Designing a minibinder for an Imm42 family immunity protein

A phenylalanine in a loop near the N-terminus marks the binding site on this target, an Imm42 family immunity protein from Pasteurellaceae. All structures and outcomes here are predictions, with no measured affinities behind them.

Target sequence: MIIGDPFKFAIGFNLIKEWNEDSTPWINGIYDIYIYGVKYPDKLYVTEFNTNLKYLFYNLIKDMKFVDRQVVNHFLKNINDDEYTLFLLENKFLFSLESSDMNDHGLKIFYMADKMYDYIIVQNGSNIELFNFYFGDVINVFQEFSKLDFNGSIIPDNSDVAISKRVD

Starting binder, 67 residues: VDLSYFSLKEFKKKSKKKYIKTSKKKQKALNKALKNGGSDEEIEELFEAIREFQDDAREYFLELEEQ

Predicted starting complex, target first:
């Protein structure tokens, strides 16, 4: 299932029946981020949705503070300054979207916004890229994702990995 | 055509390669203007060009999925 426009910004998720047990609160699946037509990560990682992602996007929407372009530019120049990055994260000017498995492989994906634009910053090893969107193009995807009921959305498929489900 | 099926099927490799190349050029132009303190009008114009390109790419992708 994909939420958003993969040519702009989207979140892909796929809940795998064989990775889950009805008796546990854990929801395991595949988590992908689409930015300007590129899927991140390029490999298969297992993600736990209830503890890692649902609360991330809910808390992001609730707590986020706007920045301006000067802050975005300053962060890009100082992305390897851990103290500055932590300052931005703790004060809710910056959010990390990557899963733990993405981060373990050197992939970091950050979100910032001003009142005009959403910003996504991808750090993949030494490669750093800024992606721009109209405000709403990214945060509305977070809002839709945060509304998902993963317990009610899991539909086992005997033929394959359940990769897509129509969302109305 | 519903975009929920996009993640299973790679965009045709030739079309994806051209899309990524052009997208990076436009992205670099916008990012340069942001870094150099470009006017709001310059930033908006560069971003609208990116948006139009993305919308054209989406339309092309949907045409391919109908075949």
């Amino acid at each position: 299932m994909i939420i958003g426009d993969p040519f702009k910004f989207a979140i892909g998720f796929n809940l795998i029946k064989e990775w889950n047990e009805d008796s546990t609160p854990w929801i395991n699946g595949i988590y992908d981020i689409y930015i300007y037509g590129v899927k991140y990560p390029d490999k298969l990682y297992v993600t736990e949705f209830n503890t890692n992602l649902k609360y991330l996007f809910y808390n992001l929407i609730k707590d986020m503070k706007f920045v301006d372009r000067q802050v975005v530019n300053h962060f890009l120049k100082n992305i390897n300054d851990d103290e500055y990055t932590l300052f931005l994260l703790e004060n809710k000017f910056l959010f990390s979207l990557e899963s733990s498995d993405m981060n373990d492989h050197g992939l970091k994906i950050f979100y910032m916004a001003d009142k005009m634009y959403d910003y996504i910053i991808v750090q993949n090893g030494s490669n750093i890229e800024l992606f721009n969107f109209y405000f709403g193009d990214v945060i509305n995807v977070f809002q839709e994702f945060s509304k998902l009921d993963f317990n009610g959305s899991i539909i086992p498929d005997n033929s394959d990995v359940a990769i897509s489900k129509r969302v109305d | 055509v519903d975009l929920s099926y996009f993640s299973l099927k790679e965009f045709k490799k030739k079309s994806k390669k051209k899309y990524i190349k052009t997208s990076k050029k436009k992205q670099k132009a916008l990012n340069k203007a942001l870094k150099n303190g470009g006017s709001d009008e310059e930033i908006e114009e560069l971003f609208e060009a990116i948006r139009e390109f993305q919308d054209d790419a989406r339309e092309y992708f949907l045409e391919l999925e109908e075949q």

The binder's two helices cover target F7 and strands bearing target Y36, N132 and Y134. Each mutant is made from the template, the best design so far. Residues belong to the binder unless marked as the target's.

1. What do F6->N, I43->A and F47->Y do? They are expected to reduce affinity. Originally, loop residue F6 touches target P6, while in helix 2, I43 grazes target R69 and F47 rests against target Y117, N132, F133 and Y134. The mutant cannot be placed reliably, leaving the cause open.

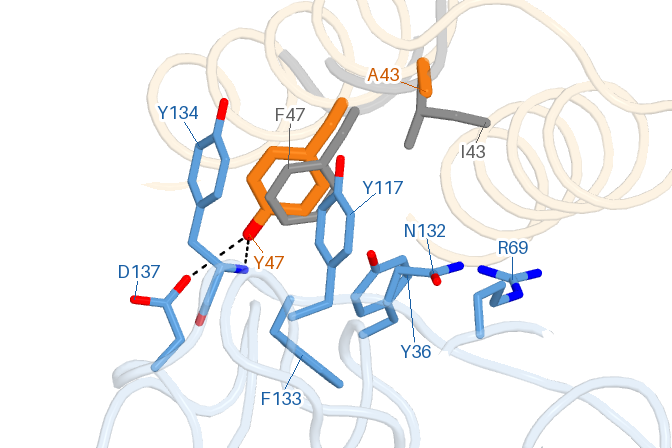
F47->Y and I43->A near target R69, Y117 and Y134, with old side chains gray, new ones orange and target residues blue. Throughout, dashed lines are the polar contacts of just the one model drawn; the description keeps to bonds found in a majority of the models.

2. How do K24->H and Q27->N fare in helix 1? This mutant is a far better predicted binder and becomes the template. K24 only brushes target E129, whereas H24 lies against target Y36 and F131 and hydrogen-bonds to the former's backbone. N27 keeps the bond to target L130's backbone and adds bonds to target Y36 and N132. A ring and a shorter amide seem to fit these strands, though their contributions cannot be separated.

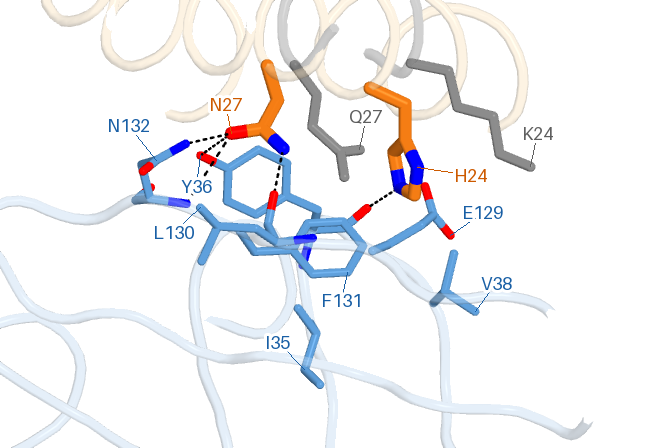
Q27->N and K24->H beside target Y36, F131 and N132.

3. What follows from Y19->F, F47->Q and Q54->T? Predicted binding is far weaker. In the template, Y19 in helix 1 has no stable partner, F47 fills its aromatic patch, and Q54 in helix 2 bonds to target F7's backbone. Without a dependable model of the new complex, no substitution can be singled out.

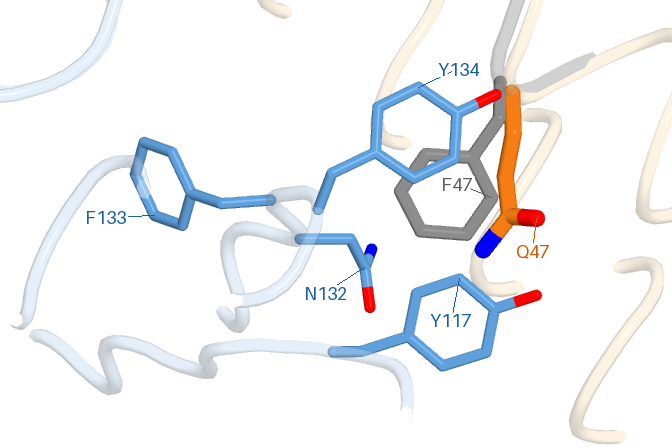
F47->Q overlaid on the template's pose, with target Y117, N132, F133 and Y134.

4. What about E44->D and R51->P in helix 2? The mutant is a poorer predicted binder. The shorter D44 loses the hydrogen bond to target Y134. P51 still touches that tyrosine but gives up the salt bridge to target D137, and proline may also strain the helix.

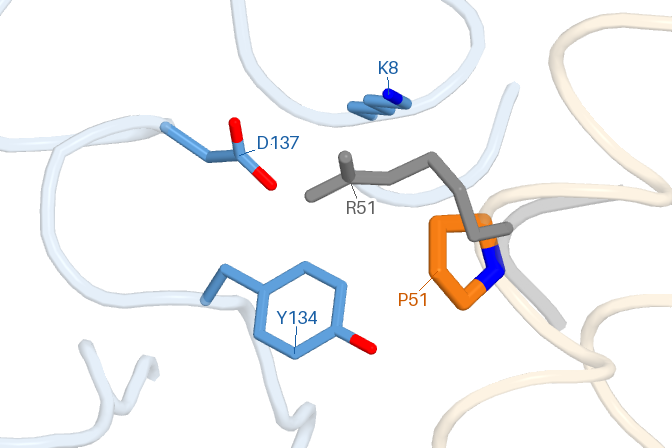
R51->P with target K8, Y134 and D137.

5. How do N31->H and R51->E affect binding? It is predicted to weaken. In helix 1, H31 loses the hydrogen bonds to target L130 and N132, and N27 sheds bonds too. E51 pairs with target K8 but now faces the like charge of target D137, apparently exchanging one repulsion for another.

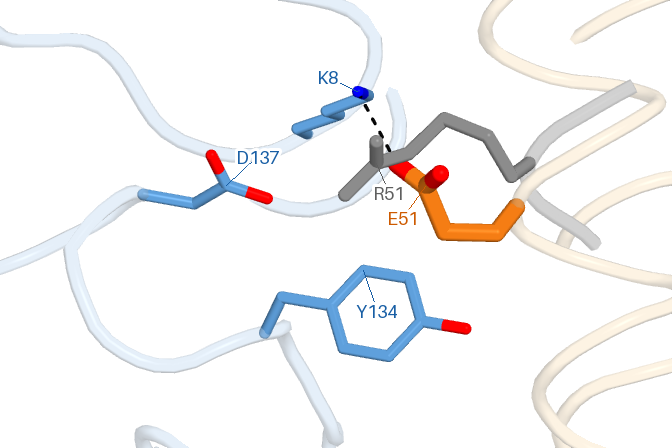
R51->E alongside target K8, Y134 and D137.

6. What comes of Y19->F, A57->S and L62->D? The mutant is predicted to bind much more tightly and becomes the template. The binder shifts, and F19 settles against target F7, Y36 and G37, plausibly because a ring without a hydroxyl suits this aromatic surface. In helix 2, position 57 still touches target F7, while position 62 remains without a partner. Y19->F also occurs in mutant 3, so it guarantees no gain.

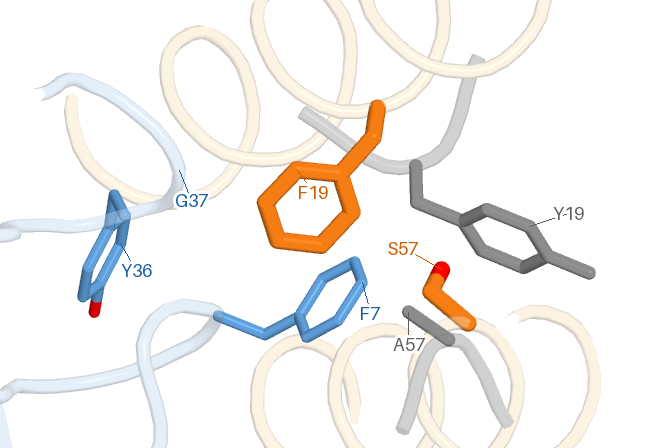
Y19->F and A57->S near target F7, Y36 and G37.

7. What do F47->Q and D55->N bring? They are expected to reduce affinity greatly. Q47 hydrogen-bonds to target Y117 and N132 but leaves target F133 and Y134 as the binder moves. In helix 2, D55's salt bridge to target K8 becomes a hydrogen bond. The new bonds seem poor compensation for the ring and charge.

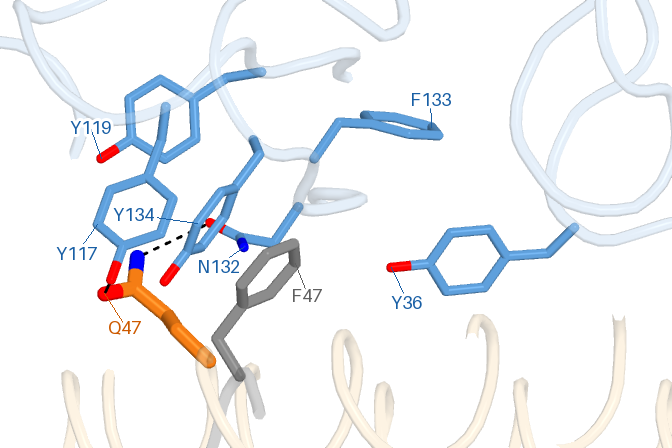
F47->Q among target Y117, N132, F133 and Y134.

8. How does S23->I fare with F47->Q and R51->P? This is a far poorer predicted binder. I23 in helix 1 leans on target Y36, which serine hardly reaches, and Q47 bonds to target Y119 and N132. However, the pose changes, and both F47's ring packing and the bridge to target D137 disappear.

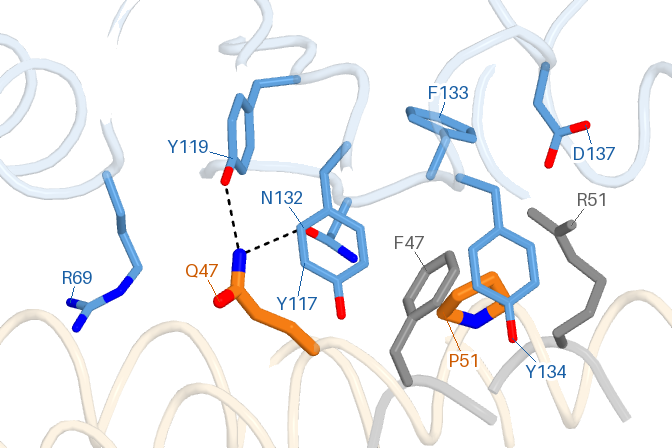
F47->Q and R51->P with target Y117, Y119, N132 and D137.

9. What happens with K16->E, S23->I and Q54->T? Expected affinity falls sharply. E16 in helix 1 loses a faint contact with target G37, and T54 lacks the bond to target F7's backbone. I23 and T54 both meet target Y36 while N27 loses hold of it, which suggests crowding there.

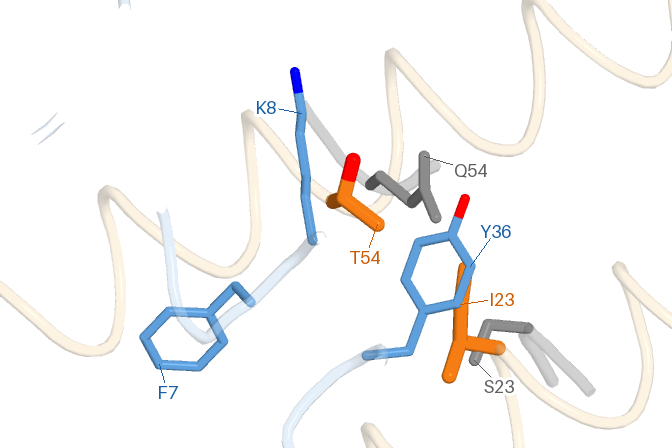
Q54->T and S23->I beside target F7, K8 and Y36.

10. And F11->R with F47->S? The mutant is predicted to bind far more weakly. Loop position 11 lets go of target F7, and the small S47 scarcely reaches target Y117, N132 and Y134. Losing aromatic packing at either site could be responsible.

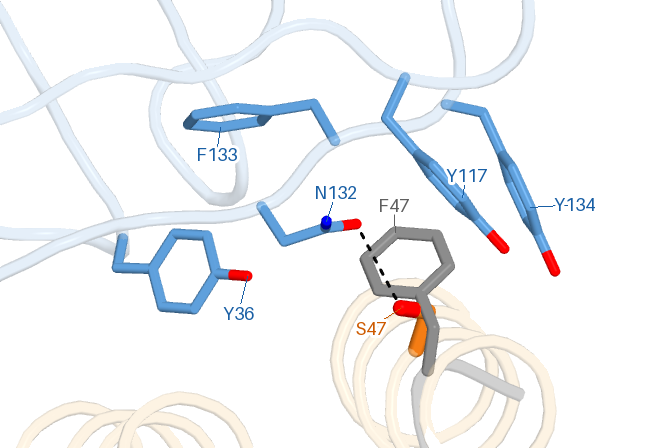
F47->S near target Y117, N132, F133 and Y134.

11. What is the effect of D40->S, E44->P and E48->K in helix 2? Predicted affinity drops. S40 loses the salt bridge to target R69, and P44 loses the hydrogen bonds to target Y117 and Y134. Position 48 stays marginal, so the other acids probably matter more.

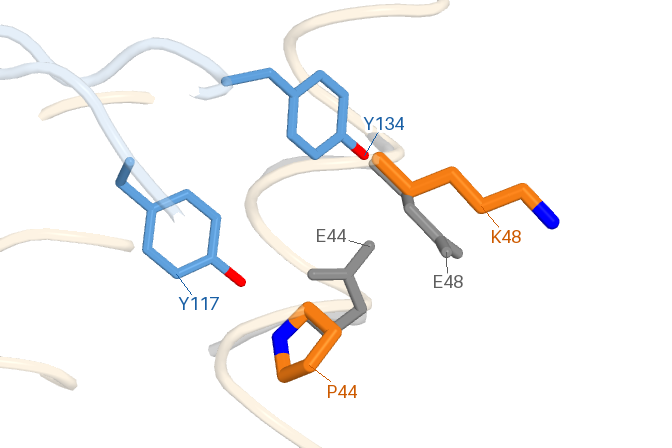
E44->P and E48->K with target Y117 and Y134.

12. How do F47->Q and Q54->T behave as a pair? They make a much poorer predicted binder. In a shifted pose, Q47 bonds to target Y119 and N132 but abandons target F133 and Y134. T54 touches target Y36 instead of bonding to target F7's backbone, presumably lacking glutamine's reach.

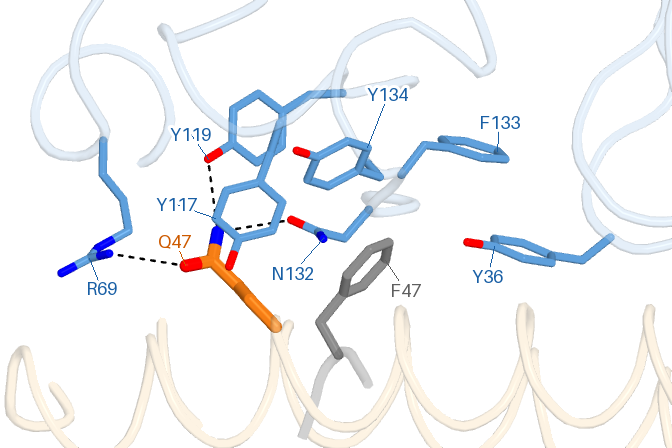
F47->Q beside target Y117, Y119, N132 and Y134.

13. What results from V1->W, N36->T and F47->V? Binding is predicted to be far weaker. Neither terminal W1 nor T36 in helix 1 finds a lasting partner, and their predecessors offer little. V47 keeps target Y117 and N132 but misses target F133 and Y134 as the binder shifts, suggesting that this site needs size as well as hydrophobicity.

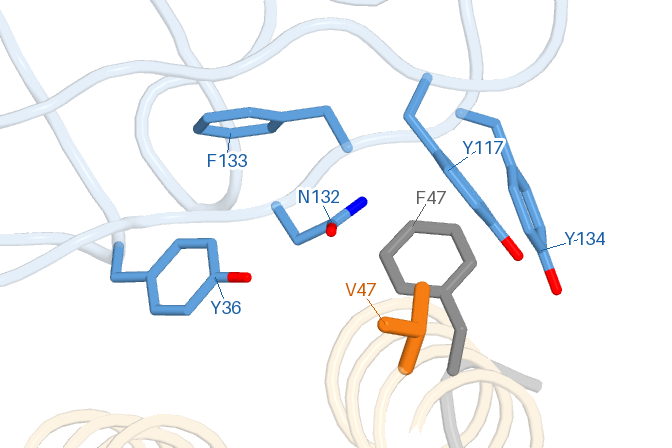
F47->V with target Y117, N132, F133 and Y134.

14. What about just S23->I and R51->P? These are expected to reduce affinity markedly, even with F47 intact. I23 again meets target Y36, but P51 forfeits the bridge to target D137. E44 also loses its bonds to target Y117 and Y134, consistent with a disturbed helix 2.

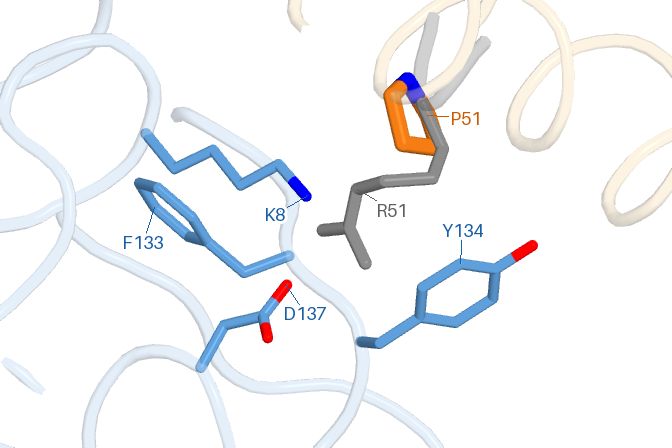
R51->P near target K8, F133, Y134 and D137.

15. Where do H24->N, N27->K and D40->Y lead? To a far poorer predicted binder. They replace the ring against target Y36 and F131, the amide bonded to target Y36, L130 and N132, and the acid paired with target R69. The mutant's placement is too uncertain to reveal new contacts.

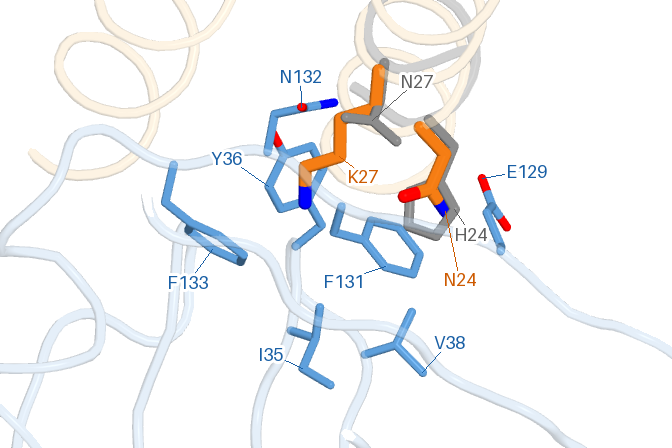
N27->K and H24->N overlaid on the template's pose, with target Y36, F131 and N132.

16. How do I20->T, L34->V and E44->L compare with the template? The mutant is predicted to bind more weakly. In helix 1, T20 keeps target G37 but loses target V38, and V34 only skims target R69 and L76, where leucine packs. L44 cannot hydrogen-bond to the target tyrosines. The pose also moves, obscuring each substitution's share.

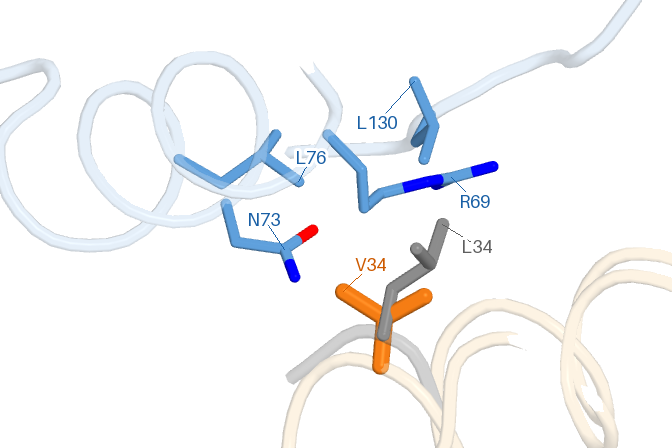
L34->V near target R69, N73 and L76, with the old binder overlaid on the new pose.

17. What do I50->V and R51->P do in helix 2? They are expected to reduce affinity. V50 preserves contact with target Y36, while P51 again loses target K8 and D137, and the binder shifts. Proline looks the likelier cause, though it is never tried alone.

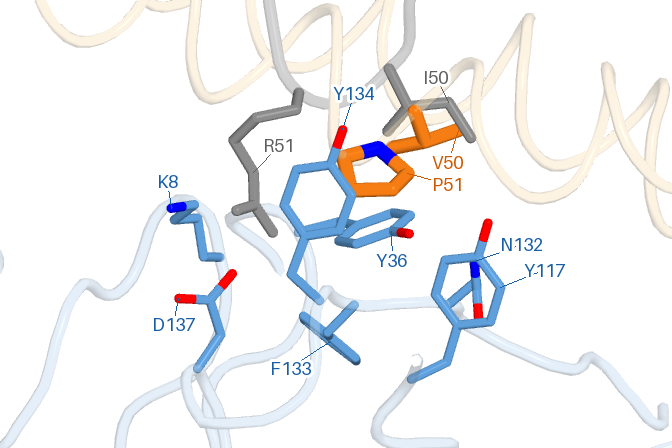
R51->P and I50->V with target K8, Y36, Y134 and D137.

The best design overall is mutant 6, which carries Y19->F, K24->H, Q27->N, A57->S and L62->D and is predicted to bind far more tightly than the start.

Final sequence: VDLSYFSLKEFKKKSKKKFIKTSHKKNKALNKALKNGGSDEEIEELFEAIREFQDDSREYFDELEEQ

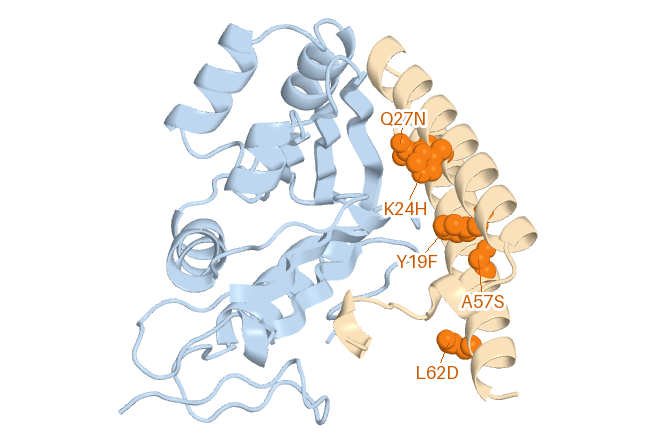
The final complex, with the target pale blue, the binder pale orange and side chains changed from the start as orange spheres.

The predictions favor rings against this target's aromatic surfaces: F11, F19 and F61 around target F7, H24 on target Y36 and F131, and F47 across target Y117, N132, F133 and Y134, supported by hydrophobic I20 and L34. They also favor amides that reach the target backbone, short at N27 and N31 and longer at Q54. E44 bonds to target tyrosines, while D40, R51, D55 and R58 pair with target R69, D137, K8 and D5, respectively.

Because substitutions come in groups, individual preferences remain inferences. With that caution, the predictions favor keeping phenylalanine at 47 and avoiding proline in helix 2, isoleucine at 23, threonine at 54 and the loss of existing salt bridges.